Designing a nanobody against yeast TFIID subunit 14

A phenylalanine on a helix, with a glutamate one turn before it and a lysine one turn after, marks our site on transcription initiation factor TFIID subunit 14 from Saccharomyces cerevisiae. Every structure here, and every gain, loss or tie in binding, is a computed estimate rather than a measurement.

The target sequence: SVKGSVDLEKLAFGLTKLNEDDLVGVVQMVTDNKTPEMNVTNNVEEGEFIIDLYSLPEGLLKSLWDYVKKNT

The starting nanobody: EVQLVESGGGLVQTGGSLRLSCTASGSISGFPLMGWYRQVPGTQYELVAGINFLNFIFYEDSVKGRFTISRDNAKNTLYLQMNSLKPEDTGMYYCAGIDARTDTRSWGQGTQVTVSS

Predicted complex (target, then binder):
């Protein structure tokens, strides 16, 4: 599955390769850029963070992909 | 090696619903990425929906809004809730995951979904 120029399966797999500090960066990026159209559930207390990648704007997806490539 | 077994397929009418299950013989948390694939007659395998261990999820365009992927780590089970089914959804559905130990994809045996007019 691809949205814009980003392959969502590759992004999802690449996100699993980030260390803990870099993952905090991803969560911050998503949180800072949240829009009503995004399907995001963030329950930090229970450790549940669910992001529907297809619901993210293309610009954010590209930023996430660039971040994954830089930090893996 | 962790084995994956699908269930829940069947015959339904257009507009119906099915819930597929994929149970792992070991811990499902050993799969950084899991998903559902399907082969519709006359086509190649296609990824239908995926989820990583961080709960980032994604769907194929043709199923978004109709299908929902989810995971229950306590039961070592991956689910696919399929609503508003169409005849073009007919196919063999496979659960698959990338094994963290080998970085290779493991596949289940498949469960048939048939959607009648």

Numbering runs sequentially along each chain, with no antibody scheme. Those three target residues are F13, E9 and K17, and the nanobody's CDR3 reaches all of them. CDR2 pairs its backbone with target I51 and L53 and sets side chains against target L15, L23 and V26. We compare each design with its parent, the best design so far.

1. Can you tell me whether F56Y/I57V binds more tightly or more loosely than the parent? Far more loosely, by prediction. In the parent, binder F56 sits against target L15, V26, I51 and L53, while binder I57 touches target I50. The variant has no reliable pose, so we can only infer that a hydroxyl is unwelcome among those hydrocarbon side chains. The shorter valine may also contribute.

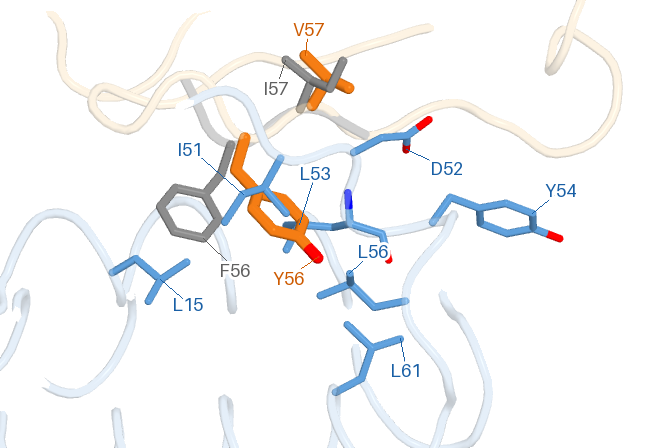
F56Y/I57V laid onto the parent's pose, with old side chains gray, new ones orange and target residues, including L15, I51 and L53, blue. Throughout, dashed lines are the polar contacts of just the one model drawn; the discussion ignores those that don't recur across predictions.

2. If F58K/I98Y were adopted, would it be worth keeping? No, predicted binding declines steeply. Binder F58 covers target L8, E9 and A12, and binder I98 meets target F13. Lysine might seem a good partner for that glutamate, but it gives up a broad ring against the helix. With no dependable pose, we cannot divide the blame.

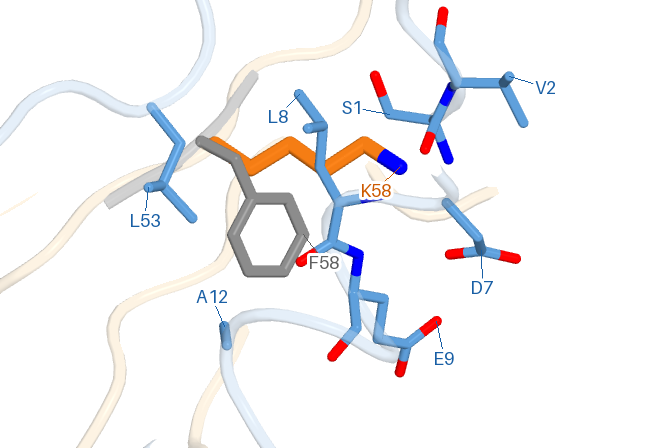
F58K laid onto the parent's pose, near target L8, E9 and A12.

3. Does F56L/I57Y leave binding intact? No, it severely impairs modelled binding, and the variant cannot be placed with confidence. Leucine is hydrophobic but may fill less of the space between target L15, V26, I51 and L53. Tyrosine, meanwhile, replaces a branched residue well suited to the strand that pairs with the target.

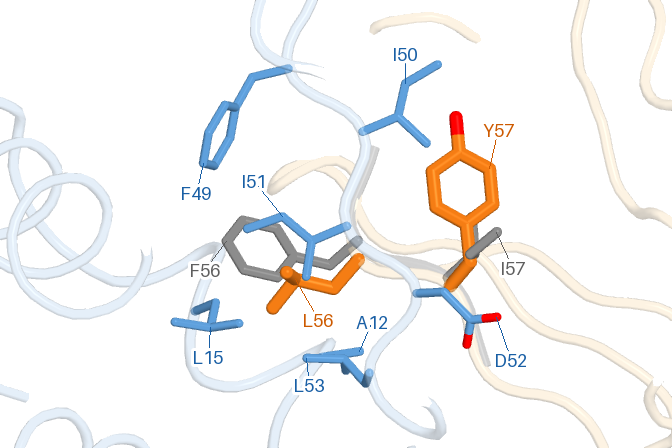
F56L/I57Y laid onto the parent's pose, near target L15, I50, I51 and L53.

4. What would you predict for target engagement with F56L/R105L? Probably much weaker engagement. The ring at binder position 56 goes again, this time with the charge that lets binder R105 form a salt bridge to target E9. Either loss could matter, and no trustworthy pose emerges to tell them apart.

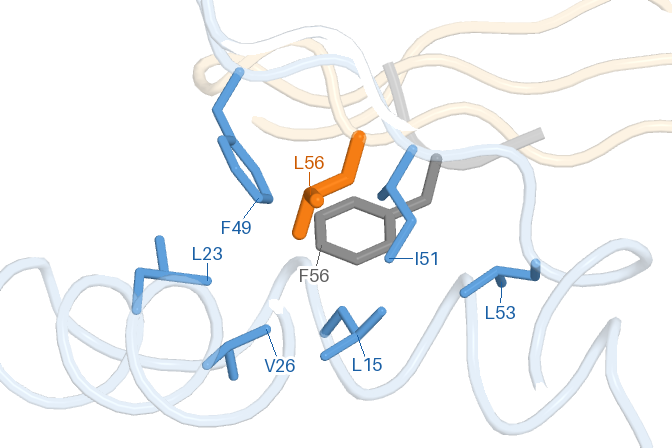
F56L among target L15, L23, V26, I51 and L53.

5. Assuming Y59S/R101D were built, would it beat the parent? Most likely, yes: predicted binding improves, and both substitutions carry forward. Binder R101 has no steady contact, whereas D101 lies against target F13 and K17 and forms a salt bridge with the lysine, a plausible benefit of reversing the charge. Binder S59 gives up tyrosine's contact with target D52 but keeps the backbone hydrogen bond to target S1, which binder E60 now also engages. Binder A100 gains contact with target F13 as binder L33 loses it, and binder Y37 and L47 release target E9.

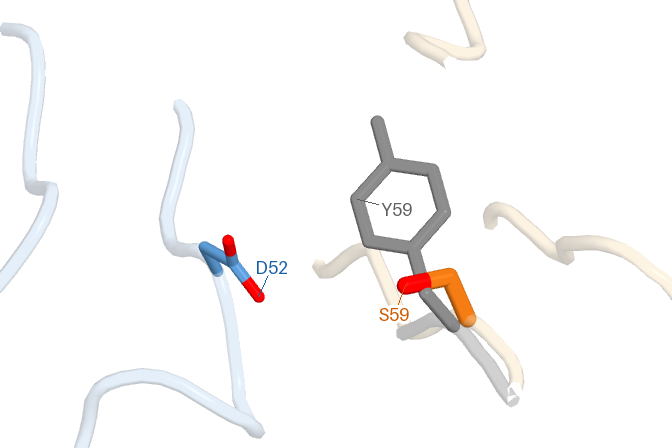
Y59S beside target D52.

6. Would you say P32Y/N55W binds more tightly or more loosely than this new parent? Much more loosely, the prediction says, with no settled pose. Binder P32 rests on target F13 and T16, while binder N55 touches target I50 and pairs its backbone with target I51. Two large rings may simply crowd these close approaches.

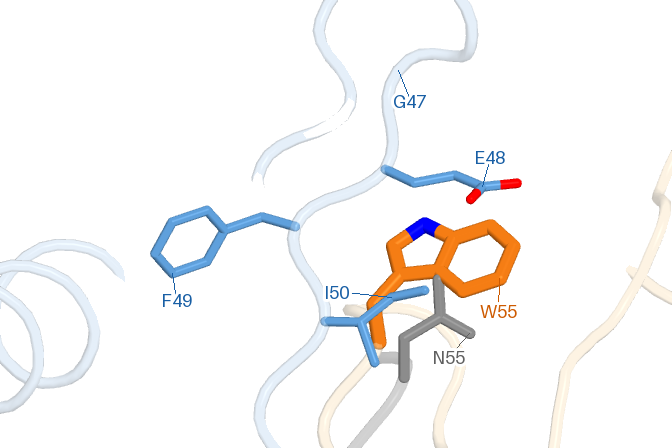
N55W near target E48, F49 and I50.

7. Would P32I/I57T be worth keeping? No, computed binding declines. Binder I32 touches target F13 and T16 as proline does. Binder T57 keeps the backbone bonds to target I51 and L53 but loses contact with target D52, and binder D101 slips off target F13. Thinner packing may be the cost, though neither substitution is tested alone.

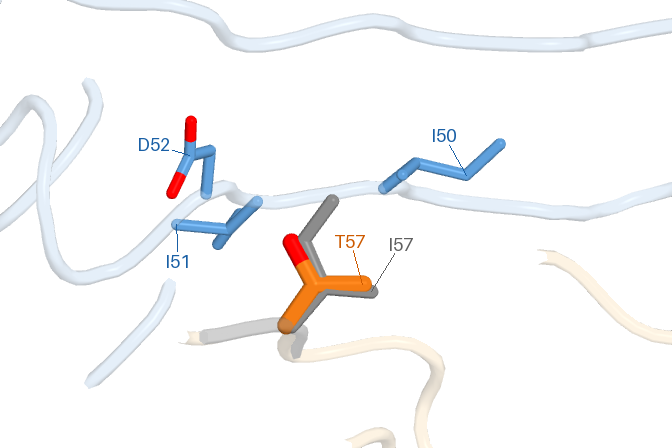
I57T beside target I50, I51 and D52.

8. Does I57T/A100G leave binding intact? Yes, predicted binding is essentially untouched, and the parent stays. Binder T57 again keeps its backbone bonds and loses target D52, while binder G100 only grazes target F13. Binder L33 picks up target A12 and F13 as binder P32 loses target T16. Since threonine is tolerated here, P32I may explain the previous decline, unless these new contacts mask a cost.

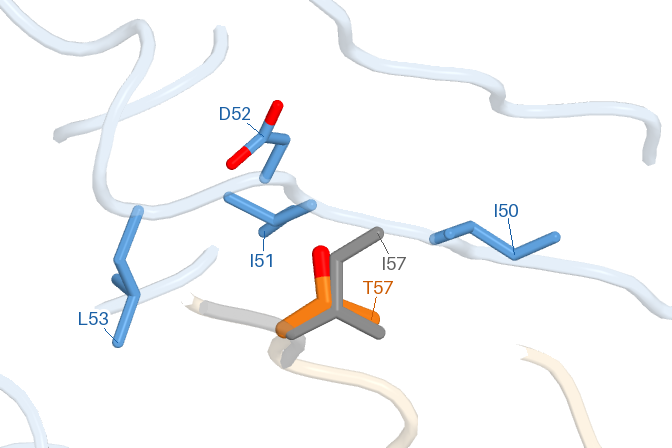
I57T with target I50, I51, D52 and L53.

9. If we built N52S/I57F, would it beat the parent? Probably not; it is predicted to fall far short. Binder N52 hydrogen-bonds to the backbone of target A12 and nestles against target A12 and T16. Serine may be too short to do the same, and phenylalanine may crowd the paired strands, but we have no reliable pose to check.

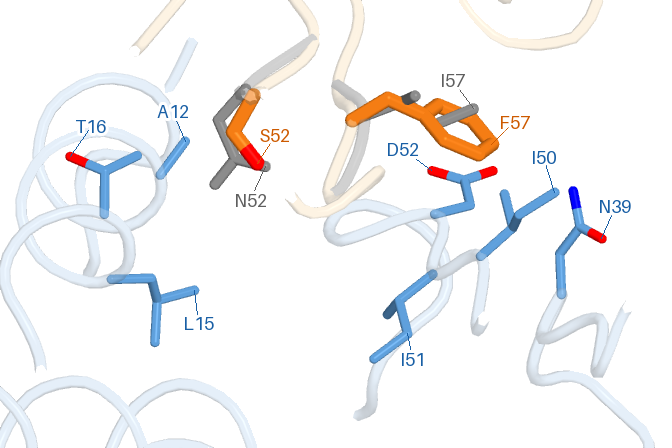
N52S/I57F near target A12, T16, I50 and D52.

10. Can you tell me whether L54P/D101R tightens or loosens binding? It is predicted to loosen it greatly, leaving no convincing pose. Binder L54 contacts target L15 and L23, and proline both shortens that reach and constrains the backbone. Restoring arginine at binder position 101 also removes the acidic partner of target K17.

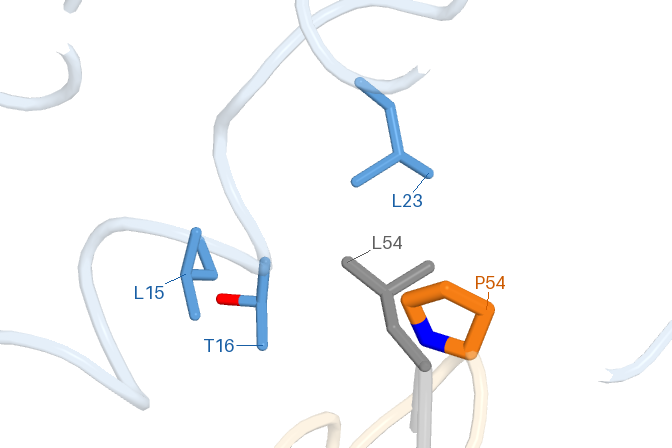
L54P near target L15, T16 and L23.

11. If F56W/D99Y were adopted, should we keep it? No, modelled binding drops sharply. Binder W56 still reaches target L15, V26 and I51, adds target L23 and I50, and hydrogen-bonds to the backbone of target F49. But it loses target L53, and binder N55 loses its backbone bond to target I51, suggesting that the larger ring disturbs strand pairing. Binder Y99 only brushes target F13, from which binder A100 and D101 withdraw. New contacts need not mean a better fit.

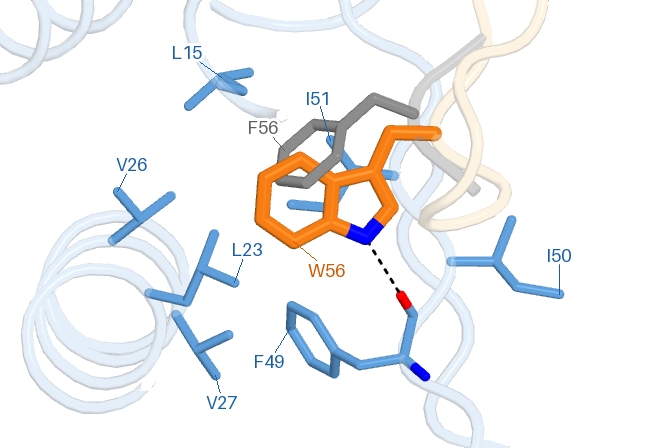
F56W among target L15, L23, V26, F49 and I51.

12. Does F53I/I98R leave binding intact? Yes, and it improves the prediction, so this becomes the parent. Binder I53 keeps the contact with target T16. Binder R98 lies against target F13, which isoleucine scarcely reaches in the parent, and arginine's long, flat-ended cation may suit that ring. Binder L33, Y37 and L54 gain contacts with target F13, E9 and T16, respectively. The gain comes even though binder A100 and D101 leave target F13 and the salt bridge to target K17 is lost.

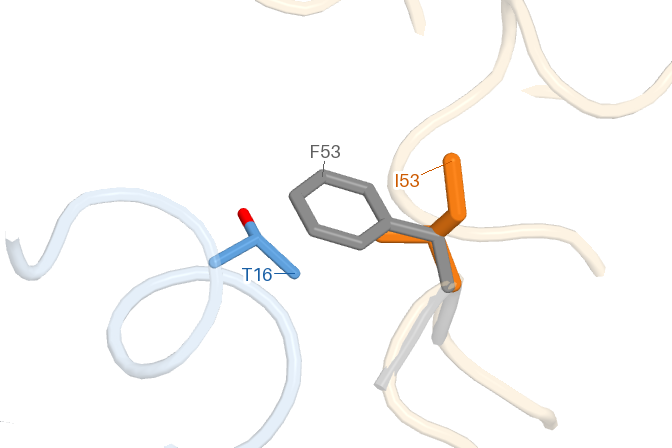
F53I beside target T16.

13. What consequence would you predict for I57V/R105F? Probably far weaker engagement. Binder V57 preserves isoleucine's contacts with target I50 and D52, along with the backbone bonds. Binder F105, however, hardly meets target E9, where arginine makes a salt bridge, and binder A100 loses a backbone hydrogen bond to target K17. The missing charge pair is the likeliest explanation.

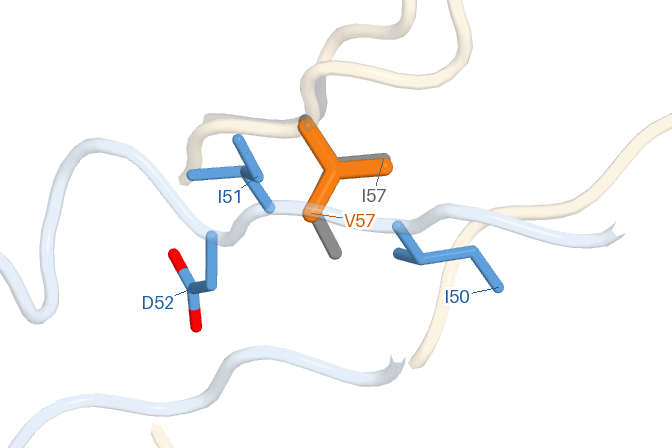
I57V beside target I50, I51 and D52.

14. Assuming I28L/S59Y were built, would it outdo the parent? Probably not; its computed binding falls short. Binder position 28 has no steady target contact with either residue. Binder Y59 regains target D52 but loses the backbone hydrogen bond to target S1. That looks like a poor trade, although an indirect effect of the leucine remains possible.

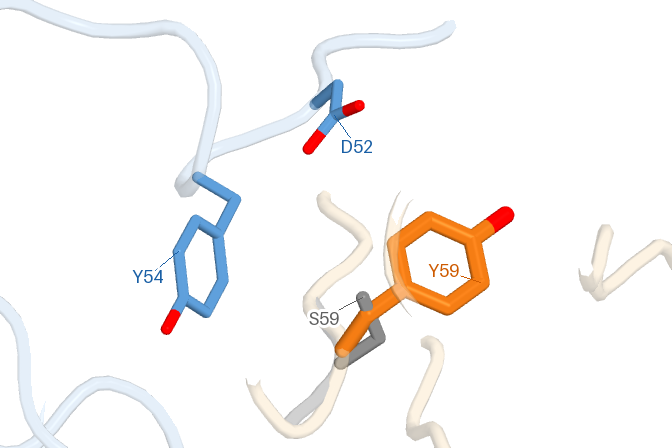
S59Y near target D52 and Y54.

15. Would you expect L54F/D99Y to bind more tightly or more loosely than the parent? More tightly, by prediction, and both substitutions are kept. Binder F54 touches target L15, T16 and L23, just as leucine does, and binder position 99 still only skims target F13. The ring may fill the hydrophobic surface more fully, but the unchanged contacts do not explain the gain.

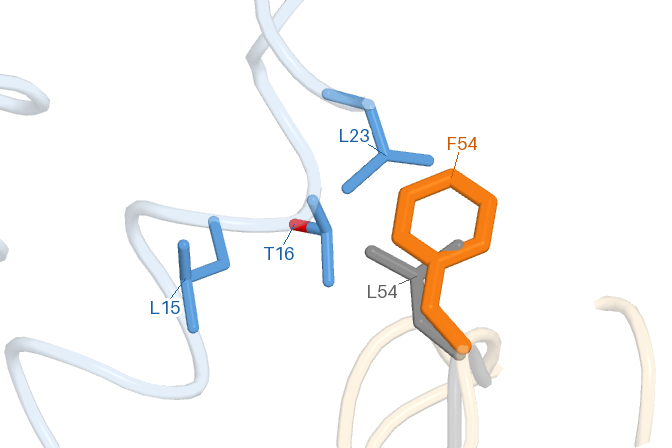
L54F beside target L15, T16 and L23.

16. Would L33Y/S59N be worth adopting? No, predicted binding declines heavily. Binder L33 touches target E9 and F13, whereas tyrosine exchanges F13 for target A12. Binder N59 loses the backbone bond to target S1 and only grazes target Y54. A new hydrogen bond from binder E60 to target S1 apparently cannot make up the difference.

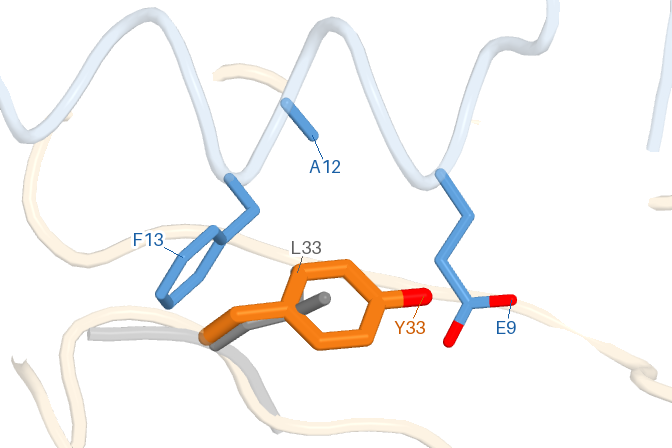
L33Y near target E9, A12 and F13.

17. Does F54Y/F56R leave binding intact? No, it badly impairs computed binding, and no reliable pose remains. The parent's two rings together cover target L15, T16, L23, V26, I51 and L53. Burying a charge and a hydroxyl on this largely nonpolar surface is probably costly.

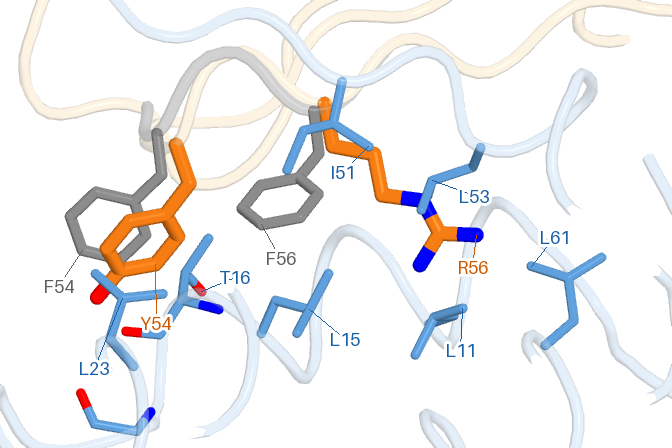
F54Y/F56R laid onto the parent's pose, near target L15, L23, I51 and L53.

The best overall is design 15, which carries F53I/L54F/Y59S/I98R/D99Y/R101D and is predicted to bind far better than the starting nanobody.

Its sequence: EVQLVESGGGLVQTGGSLRLSCTASGSISGFPLMGWYRQVPGTQYELVAGINIFNFIFSEDSVKGRFTISRDNAKNTLYLQMNSLKPEDTGMYYCAGRYADTDTRSWGQGTQVTVSS

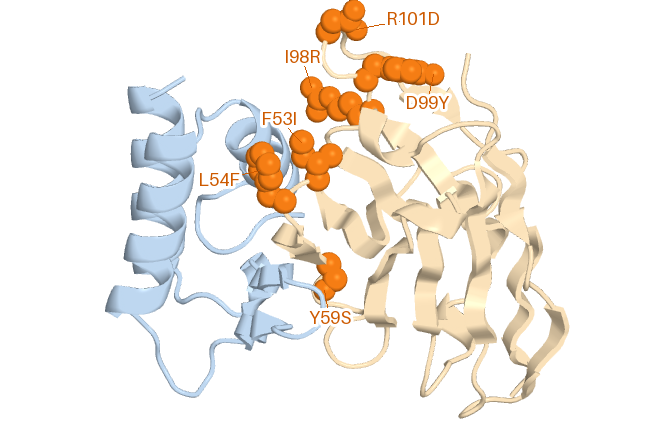
The whole final complex, with the target pale blue, the binder pale orange and the side chains that differ from the start shown as orange spheres.

So what does this target want from a binder? Because the substitutions come in pairs, lessons about single positions are inferences. The predictions favor a CDR2 whose backbone at positions 55 and 57 pairs with target I51 and L53, with phenylalanines at binder positions 54 and 56 on the hydrophobic surface around target L15 and L23. Along the helix, they favor binder N52 bonding to target A12, F58 covering target L8, and L33 and R98 against target F13. At the edges, they favor binder R105 opposite target E9 and a small serine at binder position 59 near target S1.

The predictions disfavor every design that replaces binder F56, whether with leucine, tyrosine, tryptophan or arginine, and both designs that remove the charge of binder R105. Binder position 57 can keep its backbone bonds with isoleucine, valine or threonine, while designs with a ring there fare badly. Be wary, too, of large rings at binder positions 32, 33 and 55, serine at 52, proline at 54 and lysine at 58.